The starting design is a 114-residue nanobody that lies against a mostly helical surface of its target, a stress-response A/B barrel domain-containing protein from Clostridia. Every structure and outcome here reflects a computational prediction, not a lab result.

Target sequence: MIKHISMFRLSQSTDEPEQTEKLLFVKTQLEALPKEIDFIKESFVGTALFDVPSVSPPLLSFCDLVQILTFDTAEAAAAYPPHPAHLSLSKICSPLLSEIASIDFEI

Starting nanobody: QVQLVETGGGLVQPGGSLRLSCTASGFTFSEEGMTWYRQAPGKQRELVAVISDDGDASNYTDSVRGRFTISRDNTKNMVYLQMNSLKPEDTAVYYCNVEKLNSWGQGTQVTVSS

Backbone model:
């Protein structure tokens, strides 16, 4: 089985109320993907529990949201990035995101 | 200097329509996605709609889906929000925004009064 983990940072990271609405909007888009992509076996979307700490050295990767997808095979995982629903989601979310990191791994 | 100017707000009856416009300058408009936000009195600002830099993809918060349409004209540096079937709960100040530049307009008031 293949896990695909994506971490997202929202654009304009301030403590303004609109960050909550932006967070919910992106989360809802990500949560809707399994309805459009039938080879996603499991889907989870989480939001960060803590603010970005001011530390030295700075955290390498600190994100606002995480998406965890499960695929049965490497072939299914490889079919996800070019899938039309994923491409459409990427276009919609891109204006609201500043950074994305991802990893695929076998379990 | 980034500038965003919203126009087209006003007073309208429930079920009515308005078209908001946002004129953008001071950045490369065709390379940035655009958003509309709104803020009702006593409420937090909420995201309404988003459109990709090329205009090919758009999406909406659930409360406006099917009633509002975001669009853009990259030759005129404008983004629009067509609002149909307006309800009293749509009453708010509407802002256009460029998220990556943290740039906001002054807003335009929409009032839906029965």
């Amino acid at each position: 089985m293949i896990k695909h983990i994506s971490m997202f940072r929202l654009s304009q990271s301030t403590d303004e109320p609109e960050q909550t609405e932006k967070l919910l909007f992106v989360k809802t888009q990500l949560e809707a993907l399994p309805k459009e992509i039938d080879f996603i076996k499991e889907s989870f979307v989480g939001t960060a529990l803590f603010d970005v700490p001011s530390v030295s050295p700075p955290l390498l990767s600190f994100c606002d949201l995480v998406q965890i997808l499960t695929f049965d095979t490497a072939e299914a995982a490889a079919a996800y990035p070019p899938h039309p629903a994923h491409l459409s989601l990427s276009k919609i979310c891109s204006p609201l995101l500043s950074e994305i990191a991802s990893i695929d791994f076998e379990i | 200097q980034v500038q965003l100017v919203e126009t087209g707000g006003g007073l309208v009856q429930p079920g009515g329509s308005l078209r908001l416009s946002c004129t953008a300058s001071g950045f490369t408009f065709s390379e940035e996605g655009m958003t509309w936000y709104r803020q009702a009195p006593g409420k937090q600002r909420e995201l309404v709609a988003v459109i990709s830099d090329d205009g090919d993809a758009s999406n909406y918060t659930d409360s406006v889906r099917g009633r509002f349409t975001i669009s853009r004209d990259n030759t005129k540096n404008m983004v629009y929000l067509q609002m149909n079937s307006l309800k009293p709960e749509d009453t708010a100040v509407y802002y256009c925004n460029v998220e990556k530049l943290n740039s906001w307009g002054q807003g335009t008031q929409v009032t839906v009064s029965s």

Residues are numbered sequentially along each chain, not by an antibody scheme. The binder's CDR2 surrounds target K91, with salt bridges from D54 and D56, and reaches a hydrophobic patch that includes target F25, I92 and P95. In CDR3, E99 pairs with target K22 and N102 rests on target Q12. The framework takes part too: Y37 and W104 lie against target E18, and L47 against target F25 and L96.

## Trial 1: L101->Q

Binder L101, in CDR3, has no consistent contact with the target. The predicted effect of glutamine here is neutral for binding. It finds no steady partner either, which probably explains the indifference, and the starting design stays.

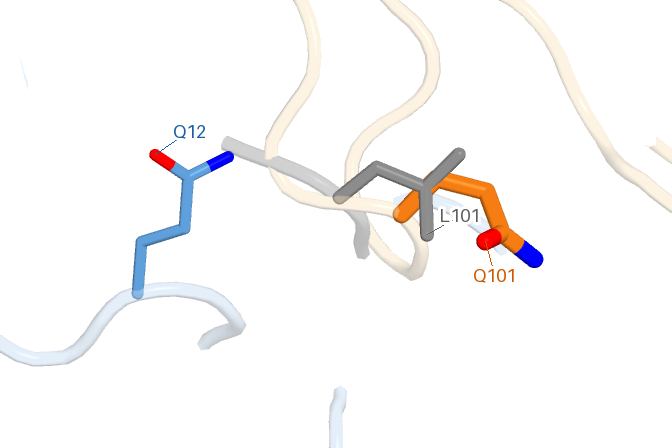
L101->Q near target Q12, with the old side chain in gray, the new one in orange and the target in blue. Here and below, any dashes link polar atoms that lie close in one sampled model; the discussion ignores those that don't recur across predictions.

## Trial 2: G33->K/E99->I

G33 in CDR1 grazes target P95, while E99 pairs with target K22, lies against P95 and L96, and makes a backbone hydrogen bond to Q12. Predicted affinity is compromised, and the pair is dropped. The variant has no reliably placed pose. Losing the salt bridge or crowding position 33 could each be responsible.

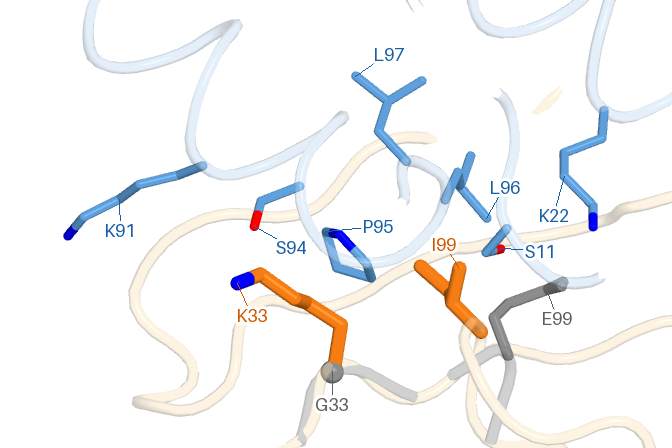
G33->K/E99->I laid onto the earlier pose, with target K22, P95, L96 and their neighbors.

## Trial 3: D54->E/N102->Q

Binder D54 forms a salt bridge with target K91, and binder N102 rests on target Q12. The computed binding shows essentially no change, so neither mutation is kept. E54 only brushes K91, while Q102 adds a hydrogen bond to the Q12 backbone and binder D56 packs against K91. The loss and the gains may cancel.

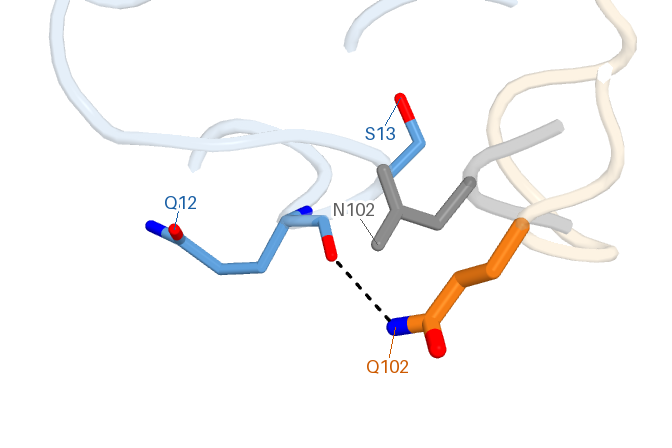
N102->Q with target Q12 and S13.

## Trial 4: N59->L

N59 in CDR2 sits against target F25 and I92 and hydrogen-bonds to Q29. Leucine gives a lower predicted affinity and is set aside. No dependable pose emerges. Although the neighbors are hydrophobic, leucine's branched end may fit poorly between them.

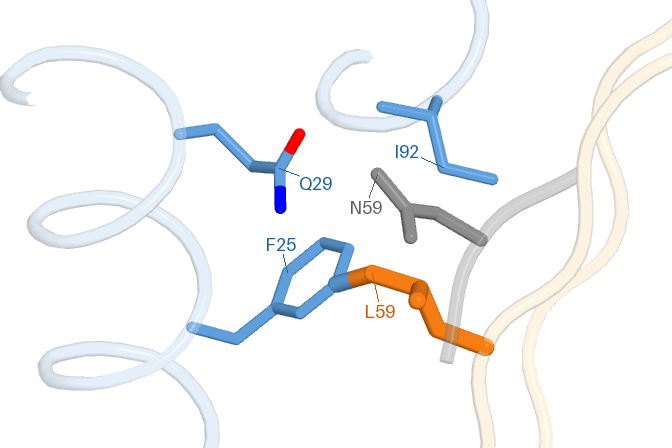
N59->L with target F25, Q29 and I92.

## Trial 5: S52->T/N102->Q

S52 in CDR2 touches target K91, and N102 in CDR3 touches target Q12. Modelled binding drops, leaving the starting design in place. The new pose is too uncertain to read. Since Q102 is tolerated in trial 3, suspicion falls on threonine's extra methyl group, though it is never tested alone.

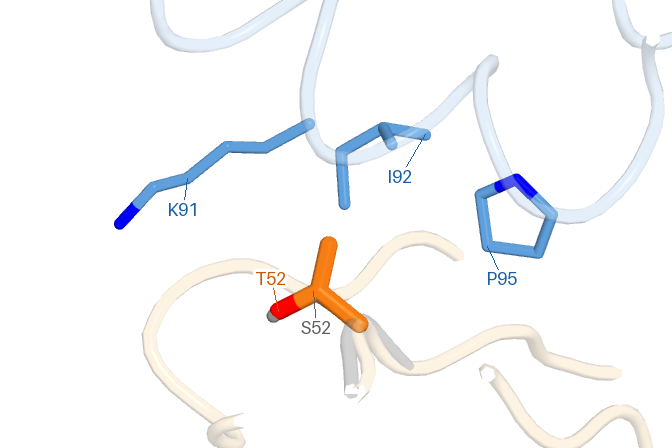
S52->T laid onto the earlier pose, with target K91, I92 and P95.

## Trial 6: V50->L/S58->D

In CDR2, V50 packs against target F25 and P95, and S58 just reaches target I92. The predicted effect is unfavorable, and the pair is discarded. The binder can no longer be placed with confidence. Leucine may overfill the valine's space, or aspartate may bring a charge too near the hydrophobic patch.

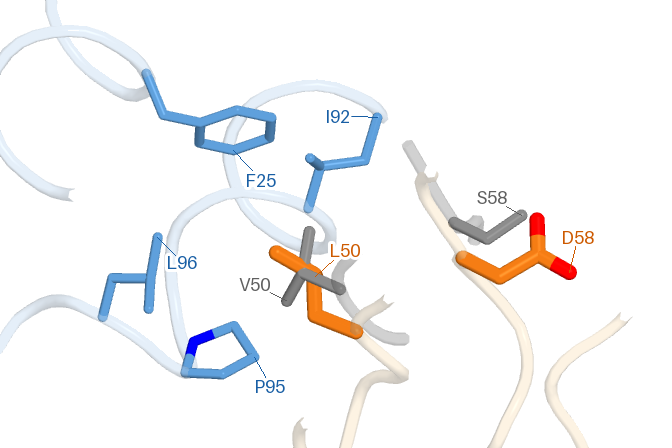
V50->L/S58->D with target F25, I92, P95 and L96.

## Trial 7: S58->A

This mutation removes the hydroxyl from binder S58, at the edge of target I92. Predicted affinity is about unaltered, and the starting design remains the best design so far. Alanine makes the same glancing contact, suggesting that the hydroxyl contributes little.

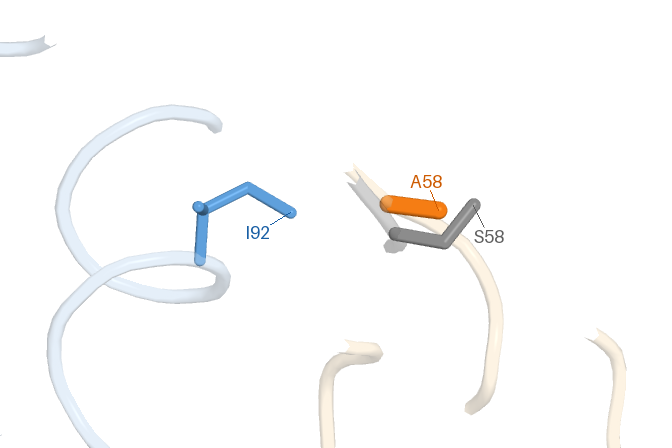
S58->A beside target I92.

## Trial 8: N59->G

Glycine removes the side chain of binder N59, a residue that contacts target F25 and I92 and hydrogen-bonds to Q29. The computed change in binding is a large increase, and this becomes the best design so far.

G59 hardly touches F25 and I92, and the hydrogen bond is gone, so its own contacts do not explain the gain. One reading, consistent with leucine in trial 4, is that a side chain here obstructs the fit, and removing it lets the surrounding surfaces settle together.

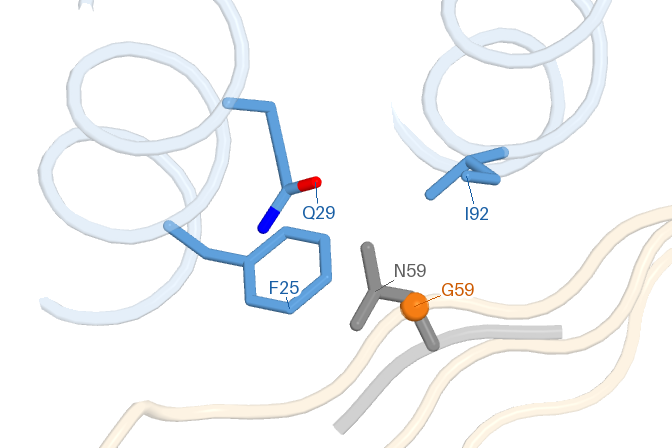
N59->G with target F25, Q29 and I92.

## Trial 9: I51->E

In the design that now carries G59, CDR2 residue I51 has only marginal contact with target P95. Glutamate leaves the expected affinity about the same and is not kept. Its contact is equally faint, so the side chain probably points away from the interface.

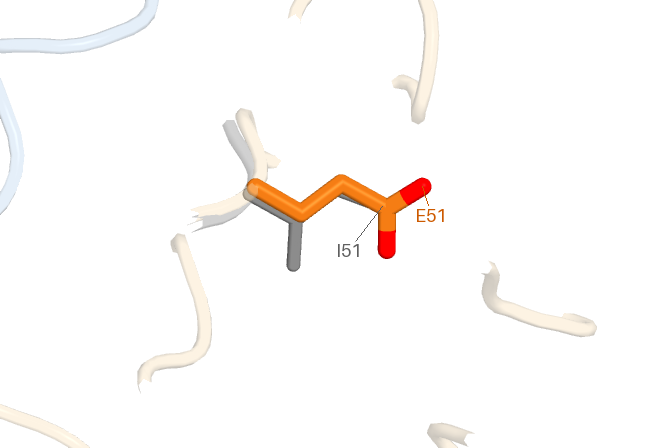
I51->E, with no target residue close enough to be drawn.

## Trial 10: G33->K/E99->S

Binder G33 skims target P95, while binder E99 forms its salt bridge with target K22 and touches L96. Predicted binding drops sharply, and both mutations are discarded. As in trial 2, there is no trustworthy pose. Both trials add lysine at 33 and remove the acid at 99, so crowding and a lost charge pair remain inseparable as explanations.

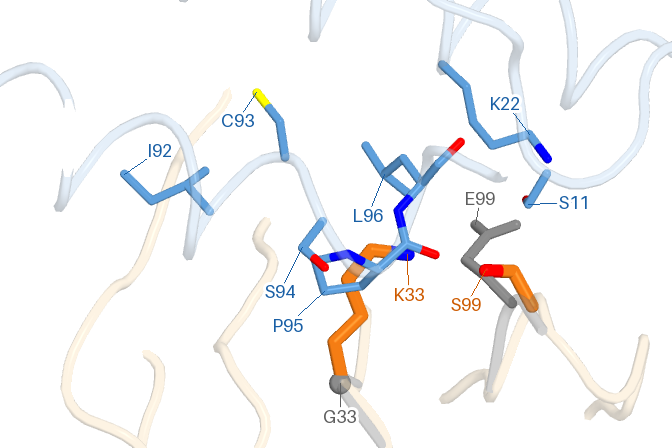
G33->K/E99->S laid onto the earlier pose, with target residues including S11, K22, P95 and L96.

## Trial 11: A57->Y

A57 in CDR2 rests against target K91. Tyrosine is predicted to be unfavorable for binding, so alanine stays. Y57 reaches target S88 as well as K91, but binder D56 loses its salt bridge to K91 while binder D53 gains one. The rigid ring may force a less suitable arrangement of acids around the lysine.

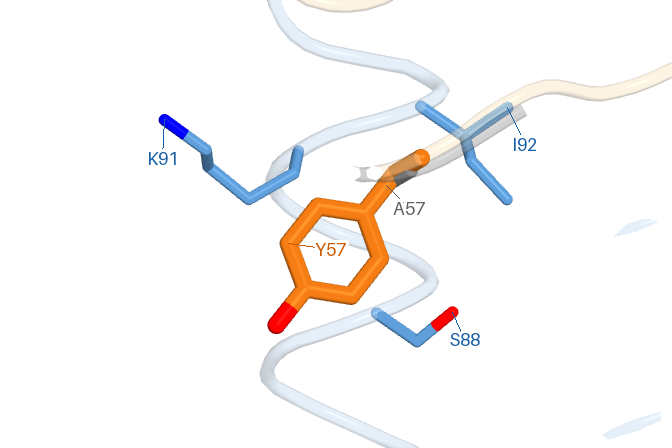
A57->Y with target S88, K91 and I92.

## Trial 12: A57->M/S58->T

Binder A57 touches target K91, and its neighbor S58 grazes target I92. Modelled affinity is essentially unaltered, and the pair is not carried forward. M57 spreads over target S88, K91 and I92, while T58 stays peripheral. Binder Y37 gains a hydrogen bond to target K22 and binder V50 reaches I92, but framework Q44 and R45 lose their hold on target P17 and E18. The binder seems to trade one set of contacts for another.

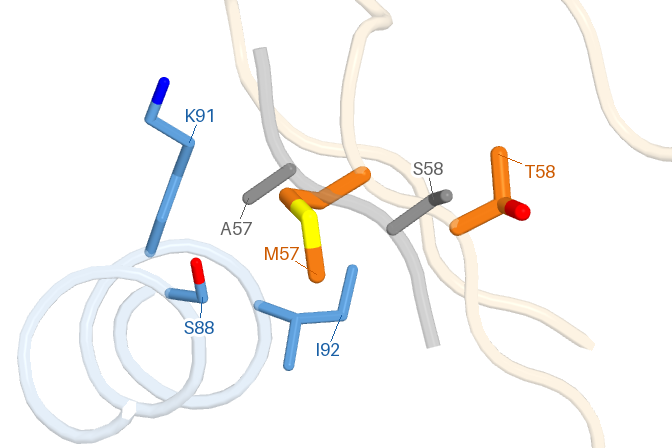
A57->M/S58->T with target S88, K91 and I92.

## Trial 13: E31->D/E99->D

Two binder acids each shorten by one carbon: E31 in CDR1, which has no steady partner, and E99, which contacts target K22 and L96. The predicted change in binding is a large increase, and both mutations join G59 in the best design so far.

D99 keeps the K22 salt bridge and the L96 contact, and adds a hydrogen bond to target S11 and a backbone hydrogen bond to Q12. Binder K100 also reaches S11, although the contacts of binder Q44 with target P17 and binder L47 with L96 are lost. The shorter acid plausibly draws CDR3 toward the target loop. D31 still has no steady contact, making D99 the likelier cause, but no variant separates them.

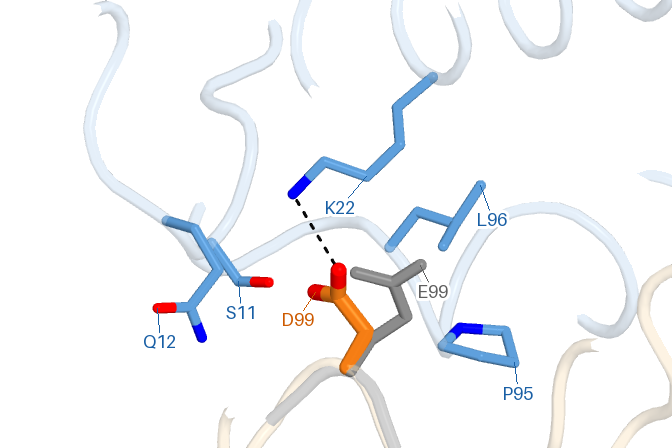
E99->D with target S11, Q12, K22, P95 and L96.

## Trial 14: G59->V/N102->I

Binder G59 lies just within reach of target F25 and I92, and binder N102 rests on target Q12. The pair gives a much weaker predicted affinity and is rejected. The pose is uncertain. Valine may restore the obstruction that glycine seems to relieve, though isoleucine beside polar Q12 could also cost something.

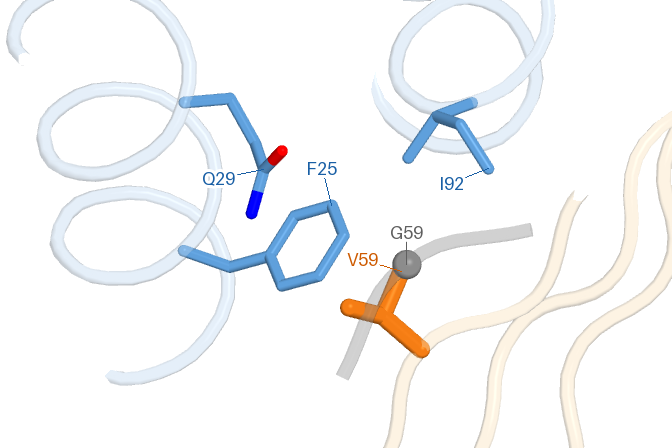
G59->V with target F25, Q29 and I92.

## Trial 15: D56->R/A57->Q

Binder D56 forms a salt bridge with target K91, and binder A57 lies against K91 and I92. Computed binding falls steeply, so neither mutation is kept. R56 has no steady contact. Q57 hydrogen-bonds to target S88 and still touches K91 but leaves I92, and binder K100 loses target S11. Reversing a charge beside the lysine probably costs more than a new hydrogen bond repays, though glutamine may share the blame.

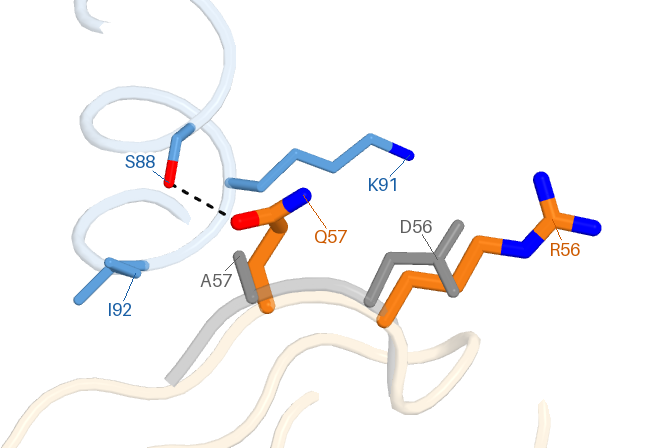
D56->R/A57->Q with target S88, K91 and I92.

## Trial 16: D54->N/G59->E

Binder D54 supplies the other salt bridge to target K91, while binder G59 skims target F25 and I92. The predicted effect is strongly unfavorable, and the pair is dropped. N54 loses K91, and E59 presses against F25 and I92. Binder L47 gives up target E21 and K22 for L96, and binder K100 leaves target S11. Both the missing salt bridge and a bulky charge on a hydrophobic patch are plausible causes.

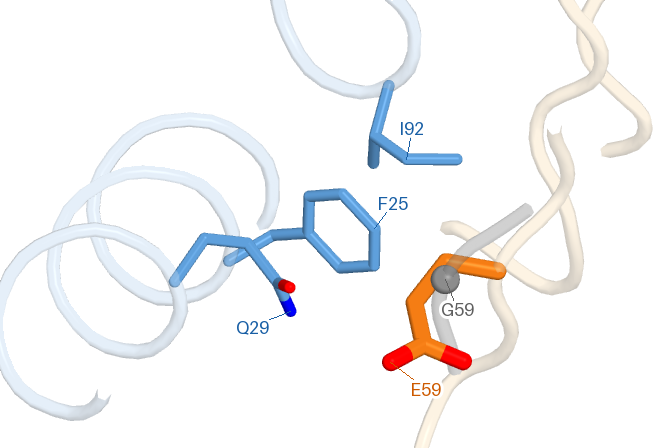
G59->E with target F25, Q29 and I92.

## Trial 17: G33->R/S58->D

Binder G33 and S58 make only light contact, with target P95 and I92 respectively. Predicted affinity is severely compromised, and the best design so far stands. There is no reliable pose to inspect. Every long, basic residue tried at 33 accompanies a loss, which suggests limited room, but D58 also appears in the unfavorable pair of trial 6.

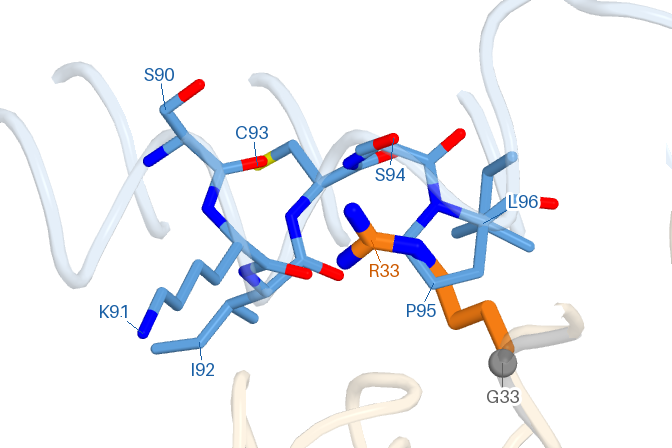
G33->R laid onto the earlier pose, with target S90 through L96.

## Trial 18: V50->A

Alanine trims two methyl groups from binder V50, which spans target F25 and P95. The modelled change in binding is a large decrease, so valine stays. A50 keeps F25 but loses P95. CDR3 loosens as well: D99 loses its backbone hydrogen bond to target Q12, and K100 loses target S11 and S94. Valine's packing may therefore help seat the whole binder.

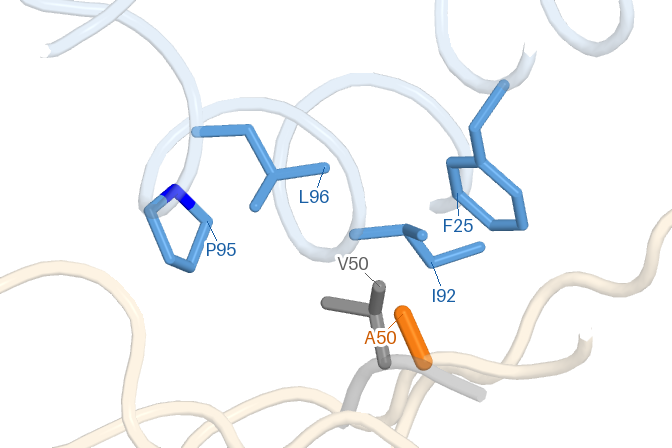
V50->A with target F25, I92, P95 and L96.

## Trial 19: S58->T

Threonine adds a methyl group to binder S58, which grazes target I92. It gives a lower predicted affinity and is not kept. T58 touches I92 just as lightly, so the contacts offer no explanation. The same mutation is part of a neutral pair in trial 12, so its effect may depend on the surrounding sequence.

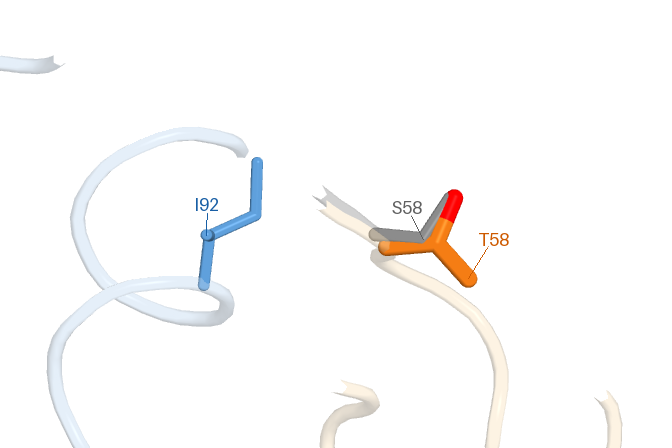
S58->T beside target I92.

## The resulting design

The best design overall comes from trial 13 and carries E31->D/N59->G/E99->D. It is predicted to bind far better than the starting design, with a confidently modelled interface.

Final nanobody: QVQLVETGGGLVQPGGSLRLSCTASGFTFSDEGMTWYRQAPGKQRELVAVISDDGDASGYTDSVRGRFTISRDNTKNMVYLQMNSLKPEDTAVYYCNVDKLNSWGQGTQVTVSS

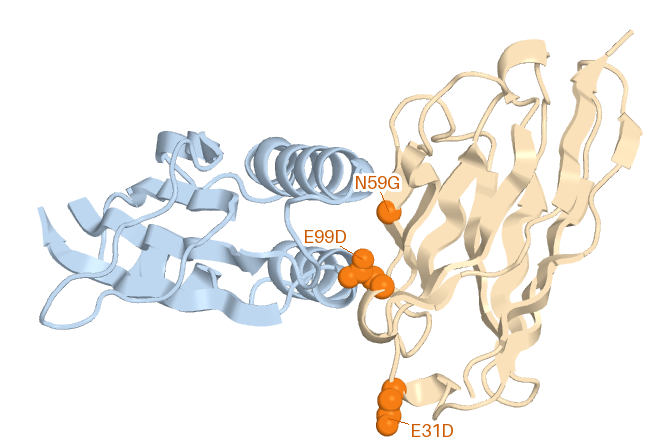
The whole final complex, with the target in pale blue, the binder in pale orange and the side chains that differ from the start as orange spheres.

## What this target wants from a binder

Over the target's hydrophobic patch of F25, I92 and P95, the predictions favor a close match in size: valine at binder position 50 and glycine at 59. Around target K91, they favor the binder acids D54 and D56, flanked by small S52 and A57.

In CDR3, the favored design has aspartate at 99, linking target K22 to the loop at S11 and Q12. Binder K100 hydrogen-bonds to the target backbone at S94 and L97, and binder N102 rests on Q12. The framework completes the interface, with Y37, R45 and W104 on target E18 and L47 on target E21, K22 and F25. Binder positions 51 and 101 tolerate the polar replacements tried.

The predictions argue most directly against alanine at 50, tyrosine at 57, leucine at 59 and, in the final design, threonine at 58. Paired mutations add less certain warnings against long basic residues at 33, extra bulk at 50 or 52, an acid at 58, valine or glutamate at 59, and loss of the negative charge at 54, 56 or 99. On this surface, the predictions favor compact side chains and well-placed acids over added bulk.